An arginine, flanked by aliphatic side chains on a helix, was the most distinctive residue of the site studied on the DUF2007 domain-containing protein from a Bacillota bacterium. All structures and binding outcomes described here were computed, not measured.

Target sequence: MRDNRKDELVTLIEVDTLVRADLIRSILQGSGIPSYIPDEGFGSAYGGVFGLKIKVRREDLAKAREVLEGKS

Starting nanobody sequence: QVKLQQSGGGLVQPGGSLRLSCAASESLSKFLFVGWYRQAPGNQRELVATILGPSGTAYADSVKGRFTISRDNAKNTVYLQMNNLEPGDTAVYYCNLPRPAPPPGYRQYWGQGTQVTVSS

Modelled complex:
Amino acid sequence: MRDNRKDELVTLIEVDTLVRADLIRSILQGSGIPSYIPDEGFGSAYGGVFGLKIKVRREDLAKAREVLEGKS
Amino acid sequence: QVKLQQSGGGLVQPGGSLRLSCAASESLSKFLFVGWYRQAPGNQRELVATILGPSGTAYADSVKGRFTISRDNAKNTVYLQMNNLEPGDTAVYYCNLPRPAPPPGYRQYWGQGTQVTVSS
Repeated sequence: MRDNRKDELVTLIEVDTLVRADLIRSILQGSGIPSYIPDEGFGSAYGGVFGLKIKVRREDLAKAREVLEGKS
Repeated sequence: QVKLQQSGGGLVQPGGSLRLSCAASESLSKFLFVGWYRQAPGNQRELVATILGPSGTAYADSVKGRFTISRDNAKNTVYLQMNNLEPGDTAVYYCNLPRPAPPPGYRQYWGQGTQVTVSS
């Protein structure tokens, strides 16, 4: 059975500061792409290797990458 | 490998101004972020100012209104204009340019560091 939660969120990019994370999310929001930073109360404290993970739905990943890298 | 050459900095009295420069060996358009970090002795490095894409800028609270980040794409150079400097701004300043890397991430590139000392 498909699990919508398993298909919904993938990591777009990792950044090392909230400042840069907020900038990325602002750009994605301007392009109509929802983004998420996991509740880092547990993940960031215990498992974050590269800092803040910005996630998008799998279906949005390619468009999100284009917005950040190829369309600026 | 991208090379970043910093210049500027030095000793200045409180209230003074300095402009830091960071020249890149590749076009700035290839980097998602451009930015400046600083590190005071005994402290962790902190982000001071950053540009994302053509128009996004952000600053640490401690420097808002006093520092301005900018870039000149024709010269592949990032600038940090620092006004009304305070002793708490004393640190080594590093420019930082992440480049896309295989997924999901960015490779961080750092300049060699520029000392800024604010002392009366």

Each variant was made from, and compared with, the best design so far, termed the template.

Variant 1, P100W in CDR3, was superior by the score and became the template. The starting nanobody had no reliably modelled binding mode, whereas Trp100 lay against target Ile13, Arg65, Leu68 and Glu69 and hydrogen-bonded to Glu69. The broad indole probably supplied an anchor between strand and helix that proline could not.

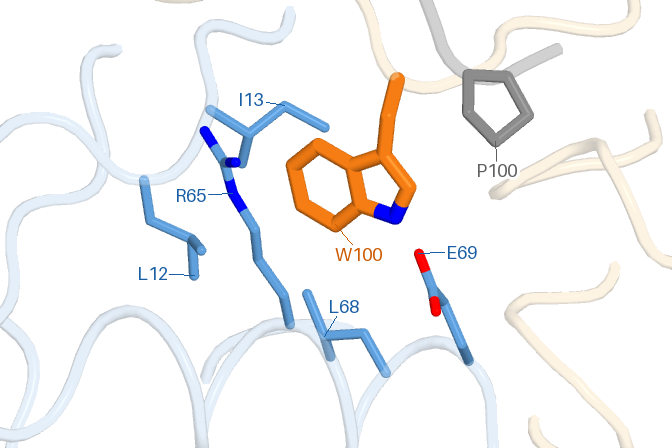
P100W with target Leu12, Ile13, Arg65, Leu68 and Glu69; in close-ups, old side chains are gray, new ones orange and target residues blue. The close-ups each come from a single predicted structure, whose polar contacts are dashed; the discussion ignores those that don't recur across predictions.

Variant 2 combined F33S, G53L, P98A and P103D, and predicted binding was greatly reduced. Binder Phe33 and Pro98 had both rested against target Arg20, with Phe33 also reaching Ile24. The variant could not be placed with confidence, perhaps because the smaller side chains removed this nonpolar cover.

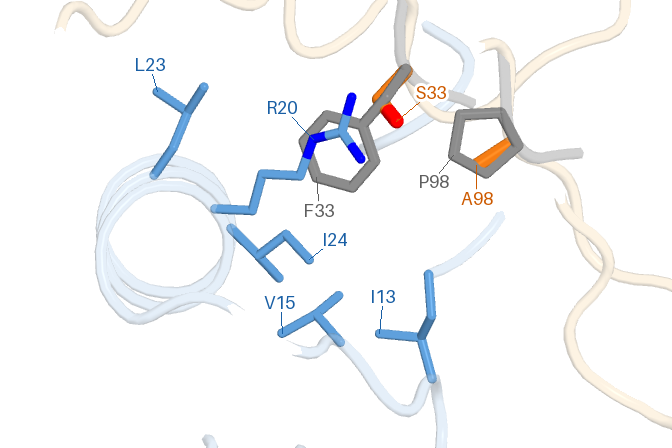
F33S and P98A, overlaid on the template pose, with target Arg20 and Ile24.

Variant 3 (T50Q, L52I, G53L, T57I) was far inferior by the score. Binder Thr50 had hydrogen-bonded to target Arg20, and Leu52 had met target Leu23, Ile24 and Ile27. Reshaping either side chain may have spoiled the fit to this helix, but the resulting model was too uncertain to tell.

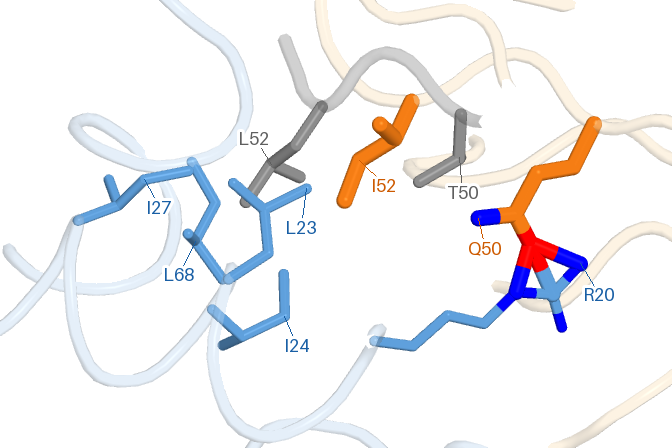
L52I and T50Q with target Arg20, Leu23, Ile24 and Ile27.

In variant 4, F33W, G53N, P54S and Y106L left predicted binding essentially unchanged. Trp33 kept target Arg20 but exchanged Ile24 for Ile13 and Val15, and Asn53 hydrogen-bonded to the backbone of target Glu69. Losses may have offset these gains: Leu106 retained only Ile13 of the target stretch from Ile13 to Val15 that Tyr106 had covered, and binder Asn96 lost its hydrogen bond to Arg20. The template was retained.

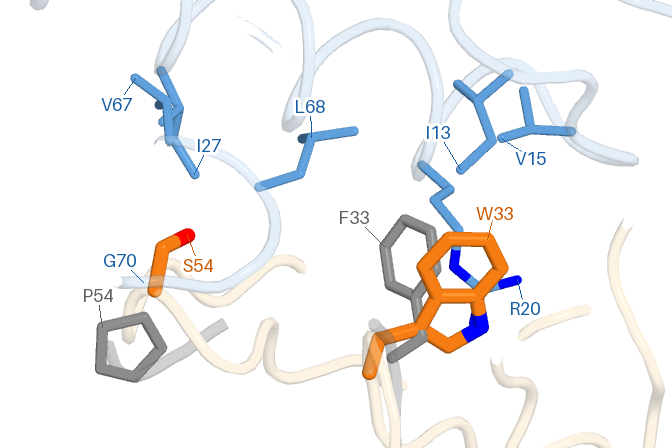
F33W and P54S with target Ile13, Val15, Arg20 and Gly70.

Variant 5 carried V34Q, T50E, G53F and Y106L, which together were predicted to be harmless but were not adopted. Glu50 replaced the threonine's hydrogen bond to target Arg20 with a salt bridge, and Phe53 reached target Gly70. However, Leu106 again covered less of the strand, and binder Tyr37 and Leu47 parted from target Thr17, possibly cancelling any benefit of the charge pair.

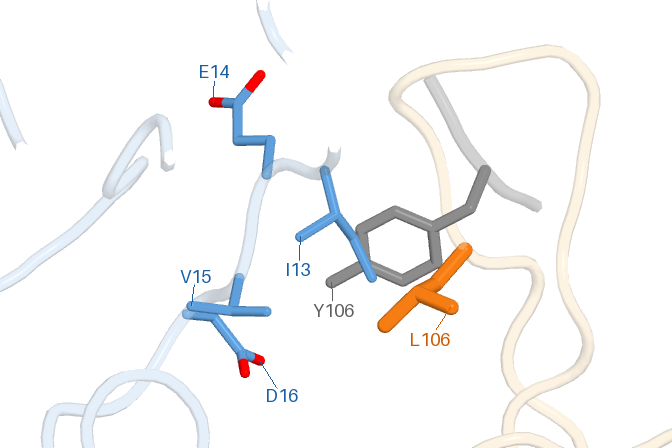
Y106L with target Ile13, Glu14, Val15 and Asp16.

Variant 6, T57F, was about level with the template by the score and was not kept. Both side chains only grazed target Leu23, so the added ring apparently found little surface to bury.

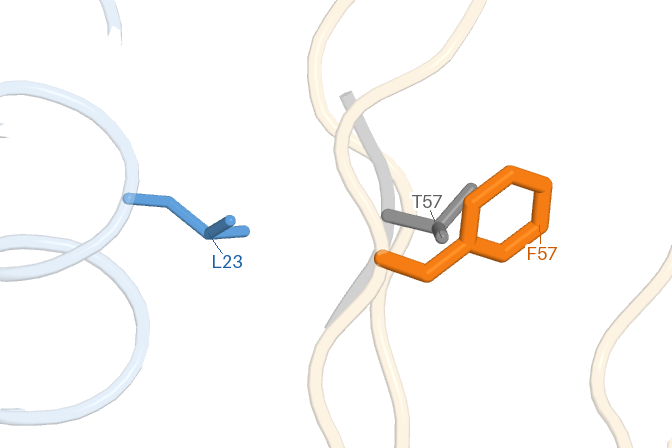
T57F with target Leu23.

With G35N, A58V, P98M and P104E in variant 7, predicted binding was roughly unchanged, and the template stood. In a shifted pose, Asn35 hydrogen-bonded to target Arg20, and Met98 met target Ile13 where proline had met Arg20. Val58 lacked the alanine's contact with target Leu23, and framework contacts with target Thr17 and Val19 were lost, suggesting an even trade.

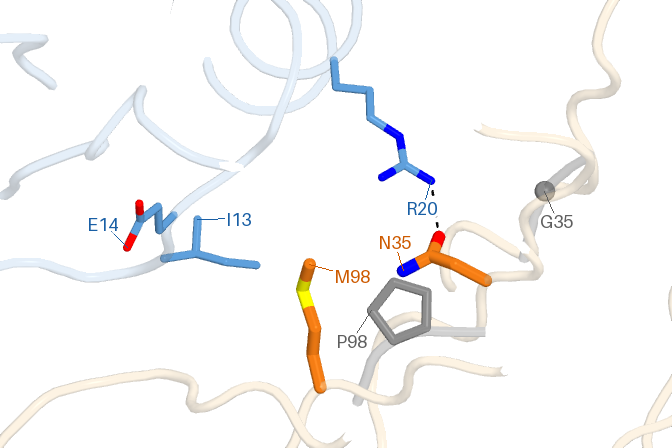
P98M and G35N with target Ile13, Glu14 and Arg20.

Variant 8 (T50Q, L52S, A58P, N96Y) was predicted to diminish binding sharply. It replaced Thr50 and Asn96, both hydrogen-bond partners of target Arg20, along with Leu52 and Ala58, which had bordered target Leu23. No dependable complex emerged, and either the polar or the nonpolar losses could have been responsible.

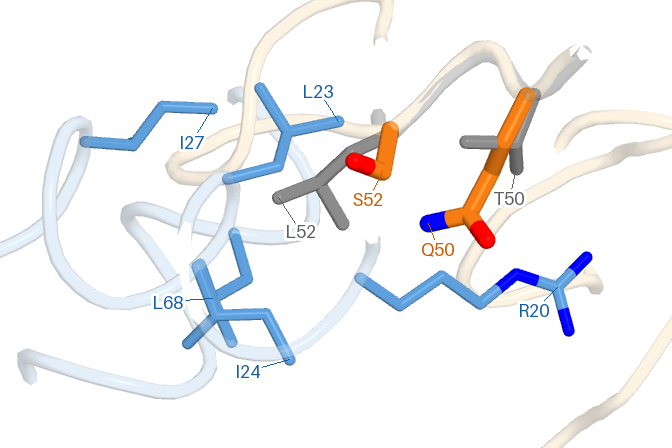
L52S and T50Q, overlaid on the template pose, with target Arg20, Leu23, Ile24 and Ile27.

Variant 9 introduced F33I, G35D, G56D and P104Y, a set predicted to be very harmful. The two binder glycines had lain at the edge of contact, Gly35 by target Arg20 and Gly56 by target Leu23 and Ile27. Aspartates may have crowded these spots or put charge beside nonpolar surface, although no trustworthy pose was available to confirm this.

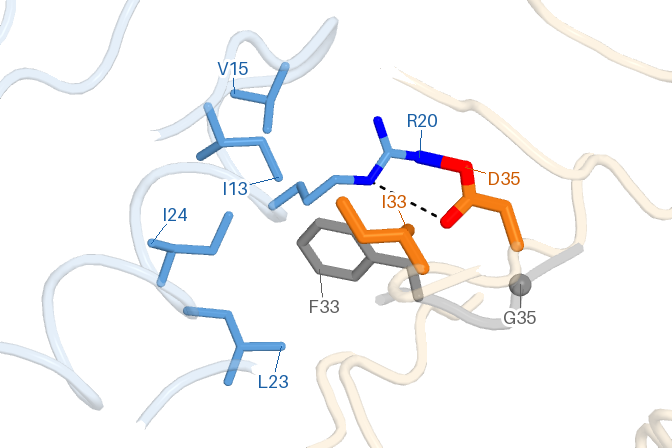
F33I and G35D with target Arg20, Leu23 and Ile24.

In variant 10, F33L was predicted to be harmless, though it was not carried forward. Leucine stayed against target Arg20 but no longer reached Ile24, suggesting that the latter contact was dispensable at this position.

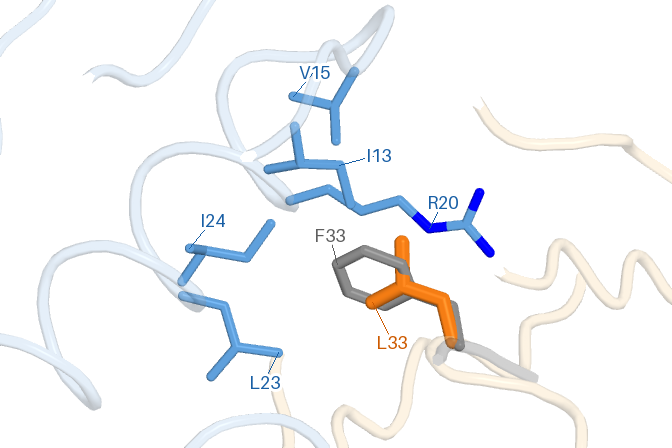
F33L with target Arg20 and Ile24.

Variant 11, comprising T50V, T57P, P103A and Y106L, was markedly inferior by the score. Valine resembles threonine in shape but lacks the hydroxyl for a hydrogen bond to target Arg20, and Pro57 may have strained CDR2. Either could explain why the binding mode became uncertain; Y106L had been tolerated in other combinations.

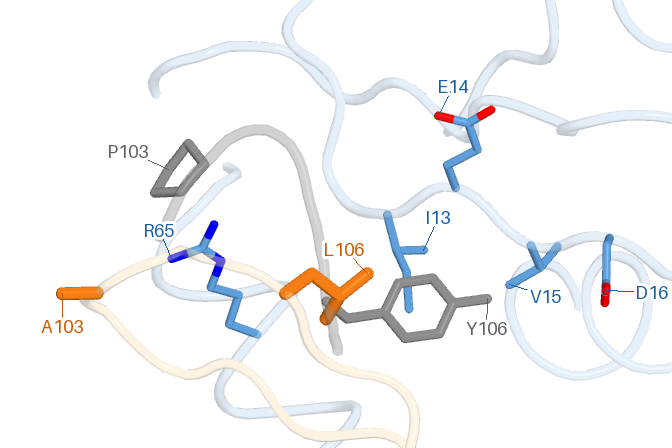
Y106L and P103A, overlaid on the template pose, with target Ile13, Glu14, Val15 and Arg65.

In variant 12, F33N greatly reduced predicted binding. The phenyl ring's contacts with target Arg20 and Ile24 gave way to a poorly defined complex. Since the similarly sized leucine had been accepted, the polarity of asparagine was a likely cause.

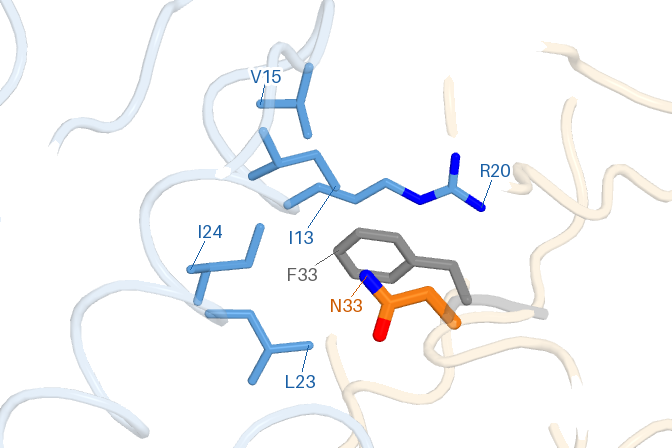
F33N, overlaid on the template pose, with target Arg20 and Ile24.

Variant 13, N96V, was predicted to be strongly harmful. Valine could not reproduce the amide's hydrogen bond to target Arg20, and the nanobody was no longer reliably positioned. Variant 4 had lost that bond without a net penalty, so valine's branched, nonpolar shape may also have mattered.

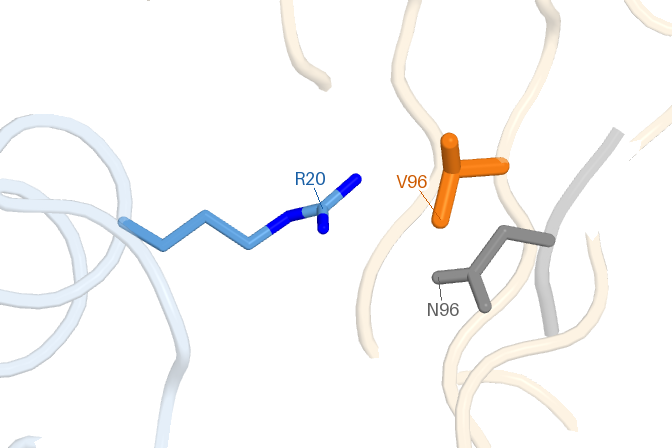
N96V with target Arg20.

For variant 14 (F33P, N96P, P103G, Y106I), predicted binding was much reduced. Binder Phe33 and Asn96, both neighbors of target Arg20, became prolines, which may also have distorted the backbone. No credible pose remained, and the four effects could not be separated.

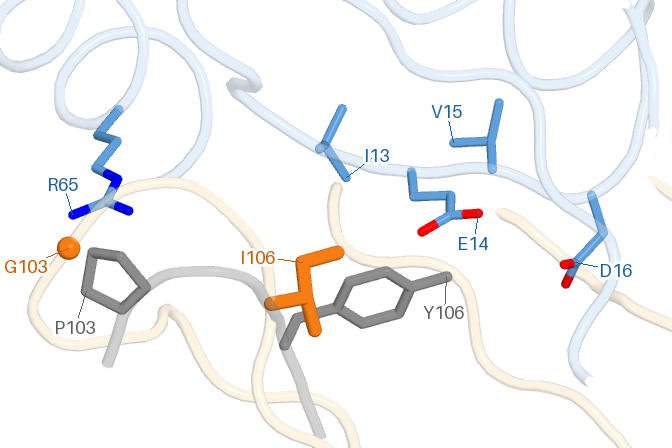
Y106I and P103G with target Ile13, Glu14, Val15 and Arg65.

Variant 15, F33W alone, was inferior by the score. Its placement was uncertain, perhaps because the indole fitted poorly where phenylalanine had met target Arg20 and Ile24. The accompanying mutations in variant 4 may have helped accommodate the same ring.

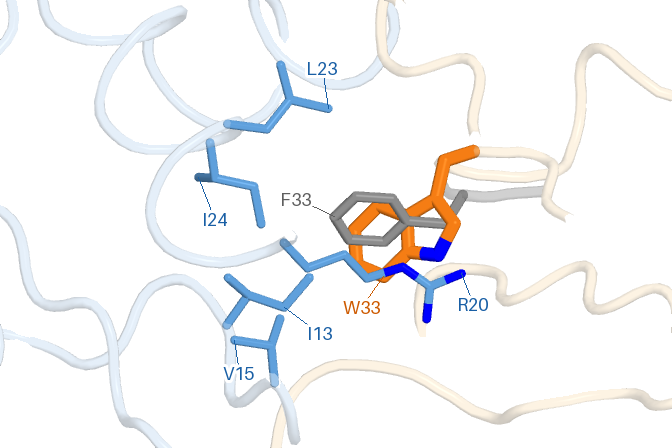
F33W with target Ile13, Val15, Arg20 and Ile24.

Variant 16 combined S55V, P98L, A101L and Y106T, which were predicted to boost binding greatly, and it became the template. Ser55 had made no stable contact, whereas Val55 settled against target Ile27, a nonpolar partner that binder Leu52 relinquished. Binder Pro103 also closed onto target Arg65. Leu98 only brushed target Arg20, Leu101 had no steady partner, and Thr106 kept only target Ile13. Val55 was a plausible contributor, but no mutation was tested alone, and the contacts did not explain the size of the gain.

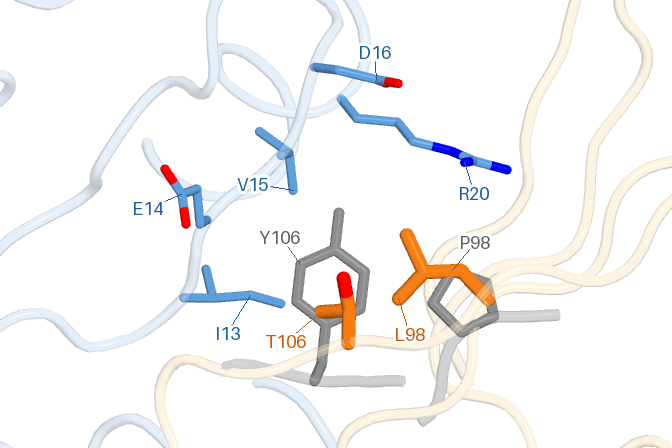
Y106T and P98L with target Ile13, Glu14, Val15 and Arg20.

In variant 17, F33Y reduced predicted binding. Tyrosine preserved the ring's contacts with target Arg20 and Ile24 and added a hydrogen bond to the Arg20 backbone. These contacts did not account for the decline, though burying a hydroxyl may have cost more than the bond returned.

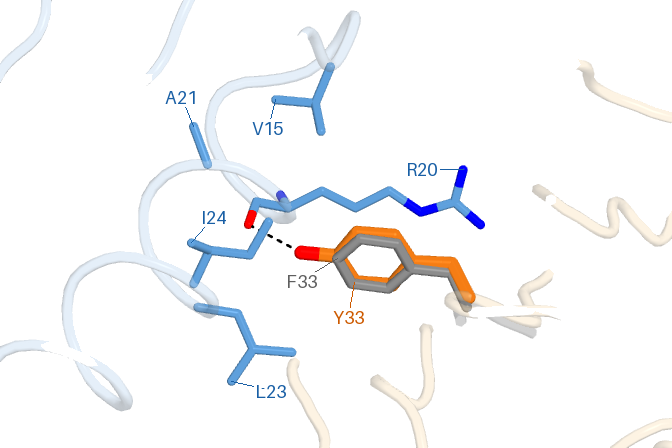
F33Y with target Arg20, Ala21 and Ile24.

The best design overall was variant 16, carrying S55V, P98L, P100W, A101L and Y106T. It was far superior to the start by the score, and its interface was confidently modelled.

Final sequence: QVKLQQSGGGLVQPGGSLRLSCAASESLSKFLFVGWYRQAPGNQRELVATILGPVGTAYADSVKGRFTISRDNAKNTVYLQMNNLEPGDTAVYYCNLLRWLPPPGTRQYWGQGTQVTVSS

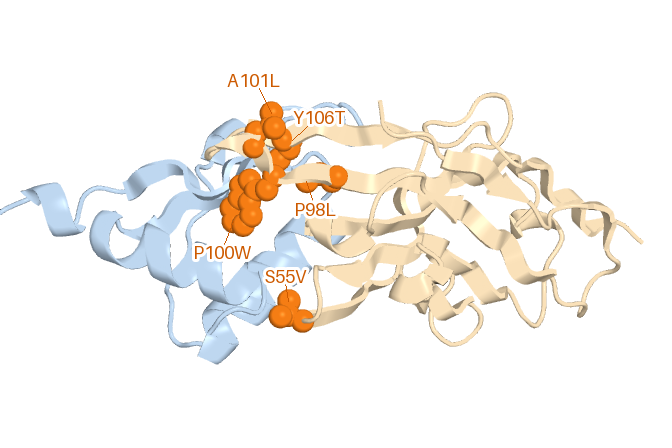
The final complex, with the target pale blue, the binder pale orange and side chains that differ from the start as orange spheres.

Overall, the predictions favored a binder that surrounded target Arg20 with hydrogen-bonding side chains (Tyr37, Thr50, Asn96) and nonpolar ones (Phe33, Leu47). They also favored a large aromatic residue at binder position 100, spanning target Ile13 and the helix bearing Arg65 and Leu68; this was the only gain traced to one mutation. Aliphatic residues at binder positions 52, 55 and 58 covered target Leu23, Ile24 and Ile27, while position 106 did not require a ring. Position 33 was best served by phenylalanine or leucine. The predictions disfavored asparagine, tyrosine or tryptophan as lone mutations there, valine at position 96 and, less certainly because they arrived with other mutations, glutamine or valine at position 50.